# Tuning a helical minibinder against TniQ

The binder covers a mixed surface on TniQ, a protein from Pseudomonadota: the side of a helix, neighboring loops and a stretch of beta strands, with aromatic and aliphatic side chains scattered among charged ones. The binder has 85 residues, and its second helix supplies most of the contact.

Target sequence: MSDHWIQFVPADPNAQPTKDAAERAVQLLSSCAPRADKVSFELKENTEFFSGLGNLSDIQCPACGVDVEHWWRGAIDRAWQTLFRDLAVTTPCCGSQTSLNDLRYIWPAAFGRFVLEAMNPDIGNTTAEQDDQLAKCLGLPLRKVLAHL

Starting binder: NIFVAKLDSIIDELDKLRAILEDPKDIAQLIDIKETLEHLVKRIKQAEDDADPGDKEVAAKVEKAFSMADENLKMVEEKKIAMSN

All structures here are computed, and the effect of each mutation is inferred from those predictions rather than measured. Each trial mutates the incumbent, meaning the best binder so far, and is compared with it.

## Trial 1: I to K at position 27

The binder's I27, at the start of helix 2, rests against the target's D77 and W80. Changing it to K is predicted to impair binding severely. The variant cannot be placed reliably on the target, so there are no new contacts to read. Presumably lysine is a poor substitute for a branched hydrocarbon beside the tryptophan ring. The starting design remains the incumbent.

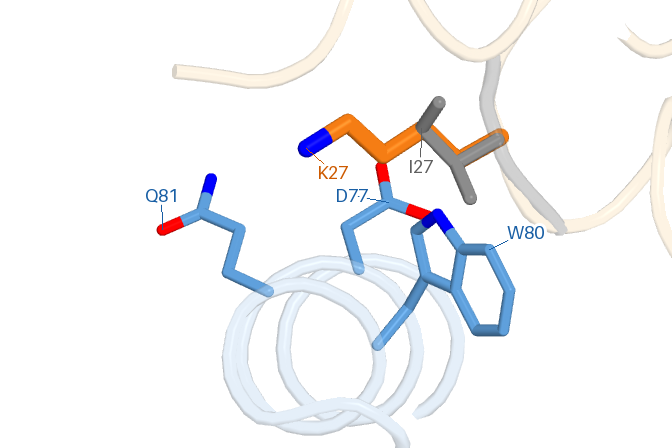
I to K at position 27, laid onto the earlier design's pose, with the old side chain in gray, the new one in orange and target D77, W80 and Q81 in blue. The close-ups each come from a single predicted structure, whose polar contacts are dashed; only those that persist from model to model count as bonds in the text.

## Trial 2: I to V at position 31

One turn along helix 2, the binder's I31 sits against target W80 and F84. Mutating it to V leaves the predicted hold on the target much tighter, and this variant becomes the incumbent.

V31 keeps both aromatic partners. Elsewhere, binder A28 now meets target I76, binder T36 meets target L149, and binder K6 forms a salt bridge with target D3. Valine is one carbon smaller, which may let the helix settle better against a crowded patch.

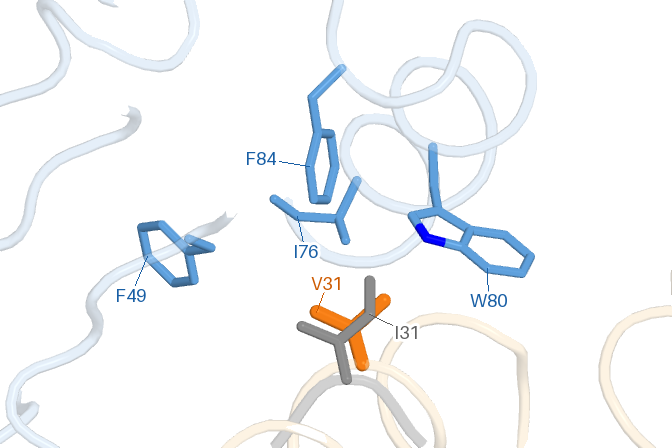
I to V at position 31, with target F49, I76, W80 and F84.

## Trial 3: K to G at position 6

In the incumbent, K6 on helix 1 pairs with target D3. With G introduced, the predicted affinity falls, so lysine stays. Glycine only grazes target M1, and binder T36 loses its contact with target L149. The missing salt bridge is a likely cause, and glycine's flexibility may also weaken the helix.

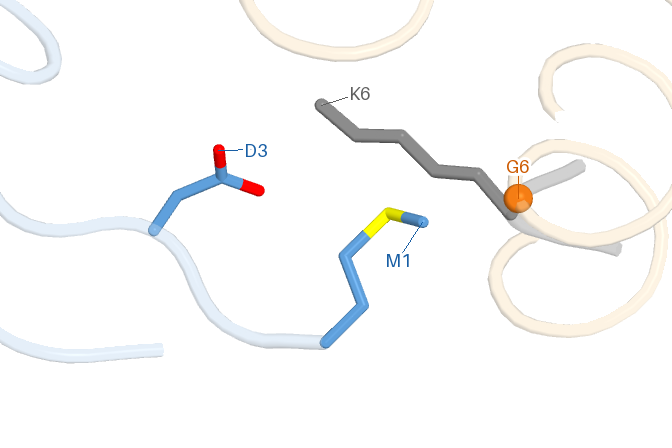
K to G at position 6, with target M1 and D3.

## Trial 4: D to L at position 32

The binder's D32, on helix 2, has no consistent partner on the target. Replacing it with L is predicted to improve binding, and the mutation is carried forward alongside V31.

Leucine lies against target F49 and L56. Binder K25, L30 and V31 also pick up contacts with target R73, W80 and I76, respectively, while binder K6 loses its salt bridge and binder A28 its backbone hydrogen bond to target D77. The likely gain comes from covering a nonpolar patch that a carboxylate, which prefers water, could not use.

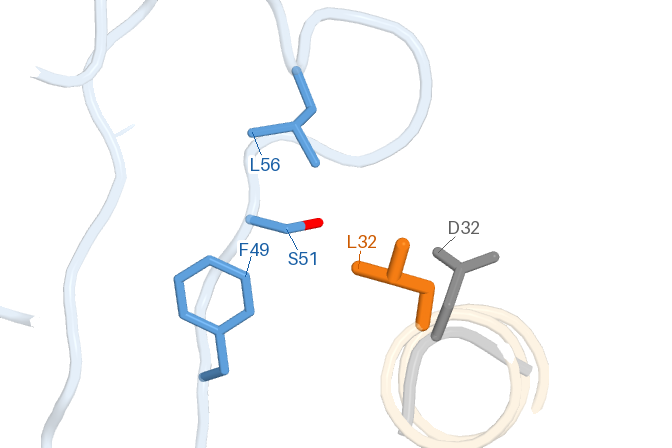
D to L at position 32, with target F49, S51 and L56.

## Trial 5: I to V at position 10

I10, on the binder's first helix, makes no lasting contact with the target. Shortening it to V leaves the modelled hold about as it was. Valine finds no regular partner either, which fits a conservative change outside the main contact area. The incumbent keeps I10.

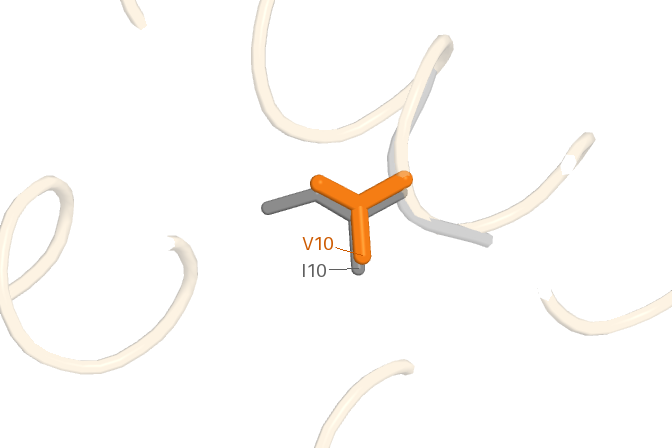
I to V at position 10, with no target residue near enough to be drawn.

## Trial 6: I to K at position 27

This mutation now goes into the binder carrying V31 and L32, where I27 still touches target D77 and W80. With K introduced, the computed affinity drops sharply, and I27 is retained.

This time there is a structure to interpret: lysine contacts target D77 and forms a salt bridge with it, but no longer lies against target W80. An ion pair, which has to compete with water, apparently cannot repay the loss of hydrophobic packing on that ring.

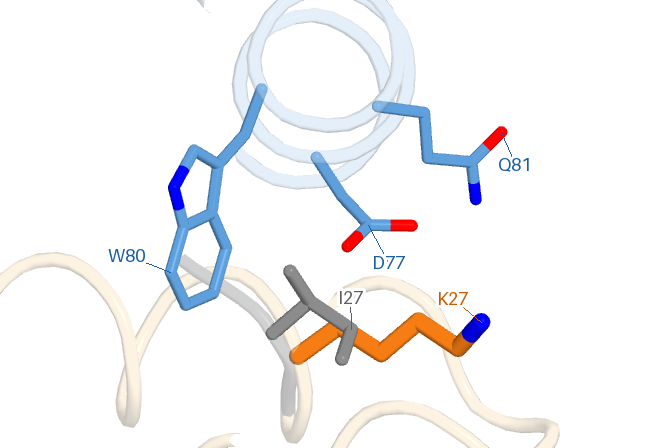
I to K at position 27, with target D77, W80 and Q81.

## Trial 7: V to L at position 31

The binder's V31 nestles among target I76, W80 and F84. Mutating it to L is expected to weaken binding, so valine stays.

Leucine keeps the two aromatics but loses target I76. Binder L30 and K34 come off target W80, and binder K25 stops packing against target R73, although new contacts appear at target M1 and D3. Since isoleucine also ranks below valine, the site seems to suit the smaller side chain.

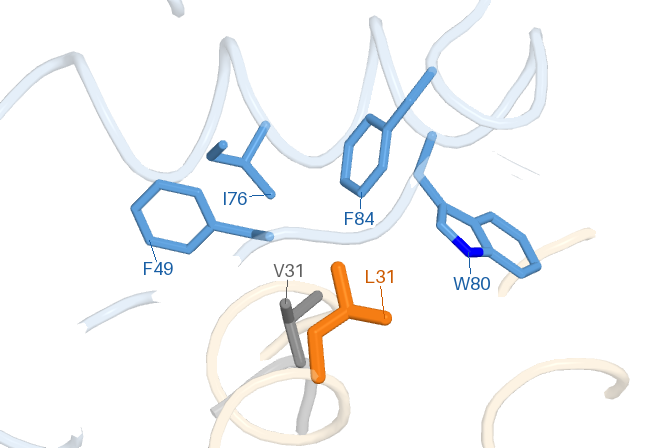
V to L at position 31, with target F49, I76, W80 and F84.

## Trial 8: K to F at position 6

In the current incumbent, K6 only brushes target M1 and D37. Swapping it for F leaves the predicted hold looser, and the mutation is dropped. The ring does lie against target M1, while binder Q46 loses contact with target K38. Lysine's charge may be useful near the acidic target D3 even without a steady salt bridge.

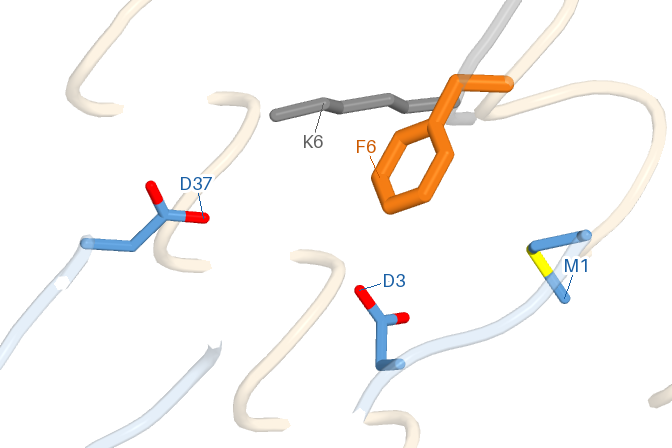
K to F at position 6, with target M1, D3 and D37.

## Trial 9: K to W at position 80

The binder's K80, on helix 3, leans on the target's W80 (the shared number is a coincidence). With W introduced, the expected affinity holds roughly steady, and the incumbent is unchanged.

The new ring meets the same target tryptophan. Polar contacts to target D3 and D77 return, while some packing on target R73, I76 and W80 goes. These shifts may cancel, or may simply matter little.

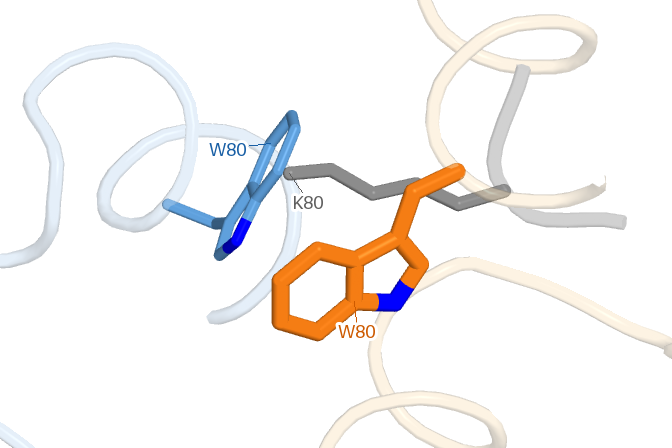
K to W at binder position 80, with the target's W80.

## Trial 10: Q to H at position 46

Toward the far end of helix 2, binder Q46 hydrogen bonds to the backbone of target D37 and touches target K38 and M119. Changing it to H makes no real difference to predicted binding. Histidine contacts target D37 and M119 without the hydrogen bond, suggesting that this bond contributes little. Q46 stays.

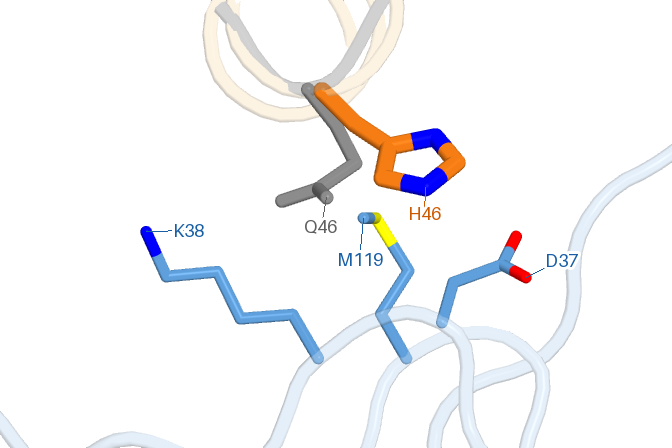
Q to H at position 46, with target D37, K38 and M119.

## Trial 11: T to L at position 36

Binder T36, midway along helix 2, makes only glancing contact with target L53 and L149. Mutation to L leaves the computed hold essentially as it was, and is not kept.

Leucine makes fuller contact with target L149, and binder R43 gains contacts with target M1 and L149. Some packing against the target helix is lost, however, so the added hydrophobic bulk may just redistribute contact.

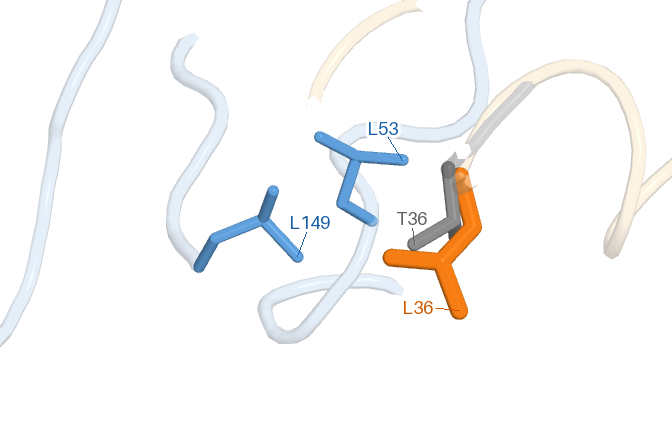
T to L at position 36, with target L53 and L149.

## Trial 12: Q to L at position 46

Binder Q46 still has its hydrogen bond to target D37 and its contacts with target K38 and M119. With L in its place, the predicted affinity stays about level. Leucine touches all three residues, while binder H39 loses a hydrogen bond to target Q7. Position 46 seems to accept polar and nonpolar side chains alike, and the incumbent stands.

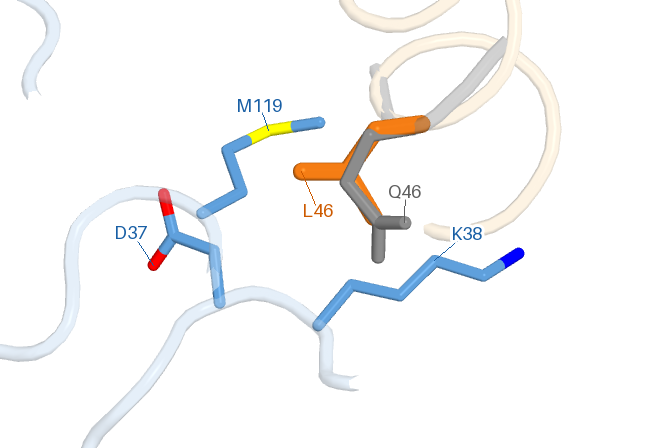
Q to L at position 46, with target D37, K38 and M119.

## Trial 13: D to I at position 26

D26, in the binder loop leading into helix 2, forms a salt bridge with target R73. Replacing it with I is predicted to do major harm to binding, so aspartate is kept.

No dependable bound arrangement emerges, which makes any explanation tentative. Isoleucine cannot pair with arginine. An aspartate just before a helix also often caps its exposed backbone amides, so the binder's own structure may suffer too.

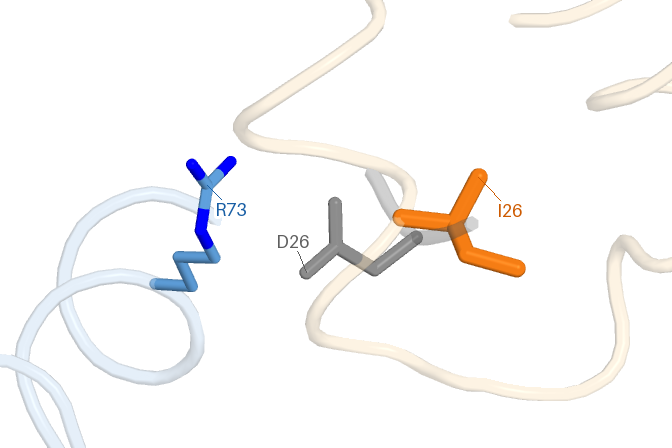
D to I at position 26, with target R73.

## Trial 14: R to I at position 43

The binder's R43, on helix 2, lies across target D3 and W5 and forms a salt bridge with that aspartate. Mutating it to I leaves the predicted hold tighter. The new incumbent carries V31, L32 and I43.

Isoleucine still touches target D3 and W5 and adds target M119, while binder K6 takes over the salt bridge. A few contacts go, including binder K34 on target W80, and binder D50 comes near the like-charged target D37. A compact hydrophobe plausibly suits the tryptophan and methionine better, especially when another residue can supply the charge.

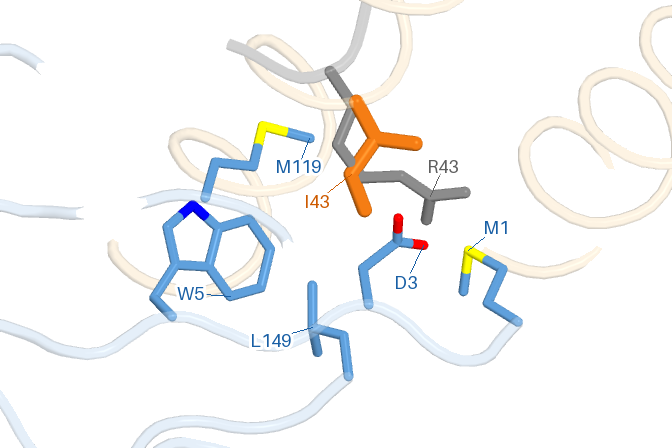
R to I at position 43, with target M1, D3, W5, M119 and L149.

## Trial 15: K to Y at position 42

Next door on helix 2, binder K42 forms salt bridges with target E42 and E117. With Y introduced, the modelled affinity falls, and lysine stays. Tyrosine merely skims target W5, E117 and M119. The likely problem is that a neutral ring gives up the attraction to the glutamates and gains little packing in return.

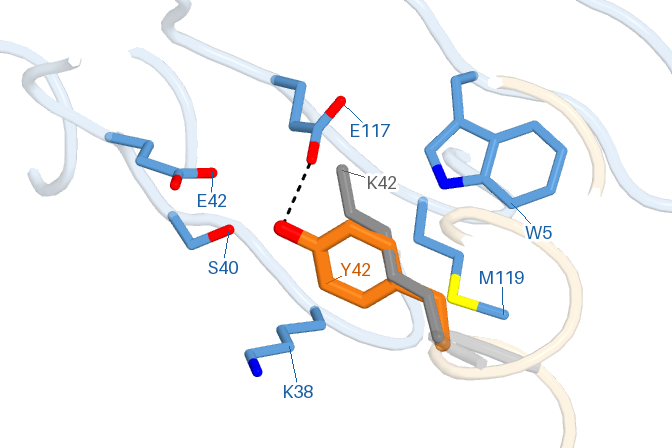
K to Y at binder position 42, with target W5, K38, S40, E42, E117 and M119.

## Trial 16: K to Q at position 80

Binder K80 still rests on target W80. Changing it to Q is expected to have little effect on binding, and the incumbent is retained. Glutamine keeps that contact; elsewhere binder I43 gains target L149, and some packing on target L56, I76 and W80 is lost. With K, W and Q performing alike, neither charge nor aromaticity seems important here.

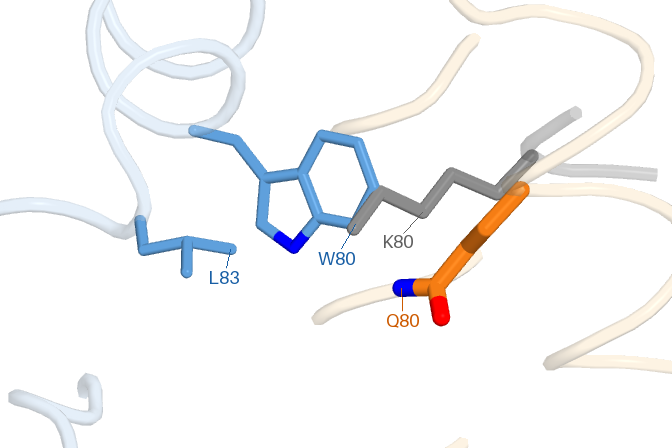
K to Q at binder position 80, with target W80 and L83.

## Trial 17: K to R at position 6

The incumbent's K6 is paired with target D3. Substituting R leaves the expected hold much as it was, so K6 remains. Arginine makes the same salt bridge. Set beside the losses with glycine and phenylalanine, this suggests that positive charge is the useful property at this position.

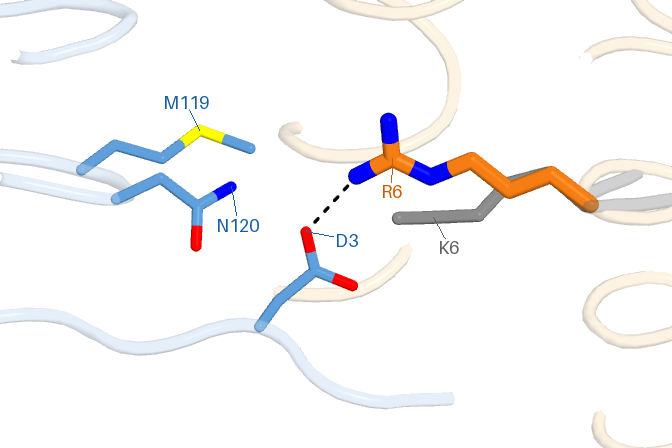
K to R at position 6, with target D3, M119 and N120.

## Trial 18: Q to N at position 46

Binder Q46 now touches target D37 and M119 without a hydrogen bond. With the shorter N introduced, the predicted affinity is about the same, and glutamine stays. Asparagine keeps both contacts and hydrogen bonds to target D37, while binder V31 loses target I76 and binder K42 loses its bridge to target E42. Again, a hydrogen bond here appears to bring no net benefit.

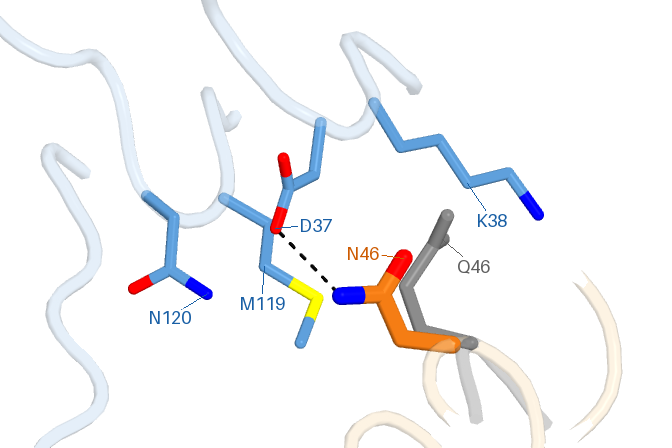
Q to N at position 46, with target D37, K38, M119 and N120.

## Trial 19: E to V at position 35

In the middle of helix 2, binder E35 fits against target F50, S51 and L53, hydrogen bonding to both the backbone and the side chain of the serine. Mutating it to V is predicted to impair binding, so the incumbent keeps glutamate.

Valine touches target F49 and L53, but its side chain cannot form hydrogen bonds. Binder H39 also loses its bond to target Q7, and contacts shift around binder K42 and I43. Despite its greasy neighbors, the target's serine seems to need a polar partner.

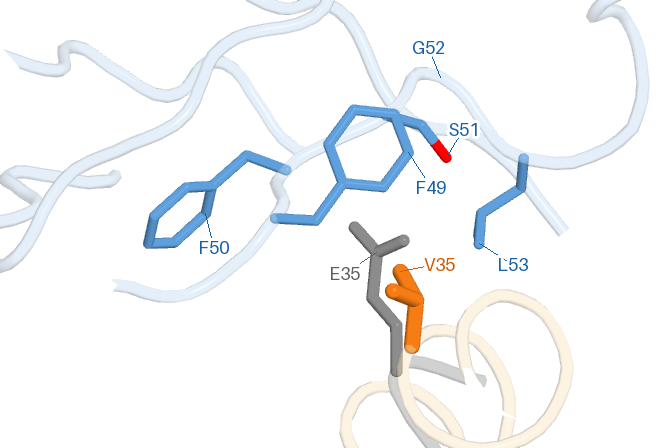
E to V at position 35, with target F49, F50, S51, G52 and L53.

## The best design

The top-ranked binder carries I to V at position 31, D to L at position 32 and R to I at position 43. It is predicted to bind far better than the start, and its interface is modelled with confidence.

Final binder: NIFVAKLDSIIDELDKLRAILEDPKDIAQLVLIKETLEHLVKIIKQAEDDADPGDKEVAAKVEKAFSMADENLKMVEEKKIAMSN

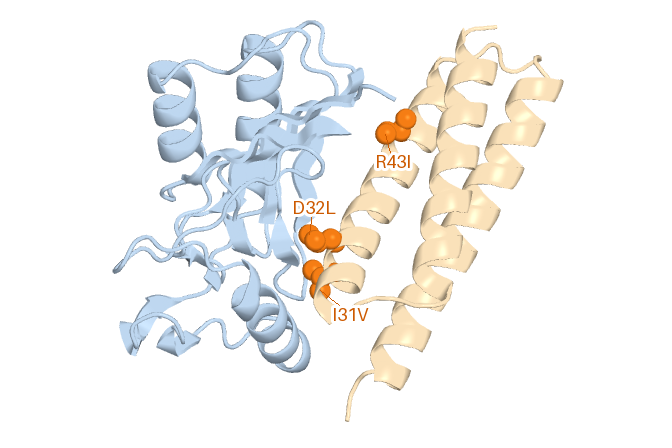
The whole final complex, with the target in pale blue, the binder in pale orange and the side chains that differ from the start as orange spheres.

## What this target wants from a binder

The predictions favor well-sized hydrophobic side chains along binder helix 2: isoleucine at 27 against target W80, valine at 31 among target F49, I76, W80 and F84, leucine at 32 over target F49 and L56, and isoleucine at 43 beside target W5 and M119.

Around these, they favor keeping specific polar partners. Binder D26 pairs with target R73, binder E35 hydrogen bonds to target S51, binder K42 bridges target E42 and E117, and K or R at binder position 6 faces target D3. Binder positions 10, 36, 46 and 80 tolerate the substitutions tried, with no clear predicted gain.

The predictions argue against lysine at 27, anything larger than valine at 31, and trading those polar partners for nonpolar or aromatic residues. A salt bridge alone is a poor guide, though: at both 27 and 43, isoleucine beside a target tryptophan is predicted to do better than a charged residue that forms one.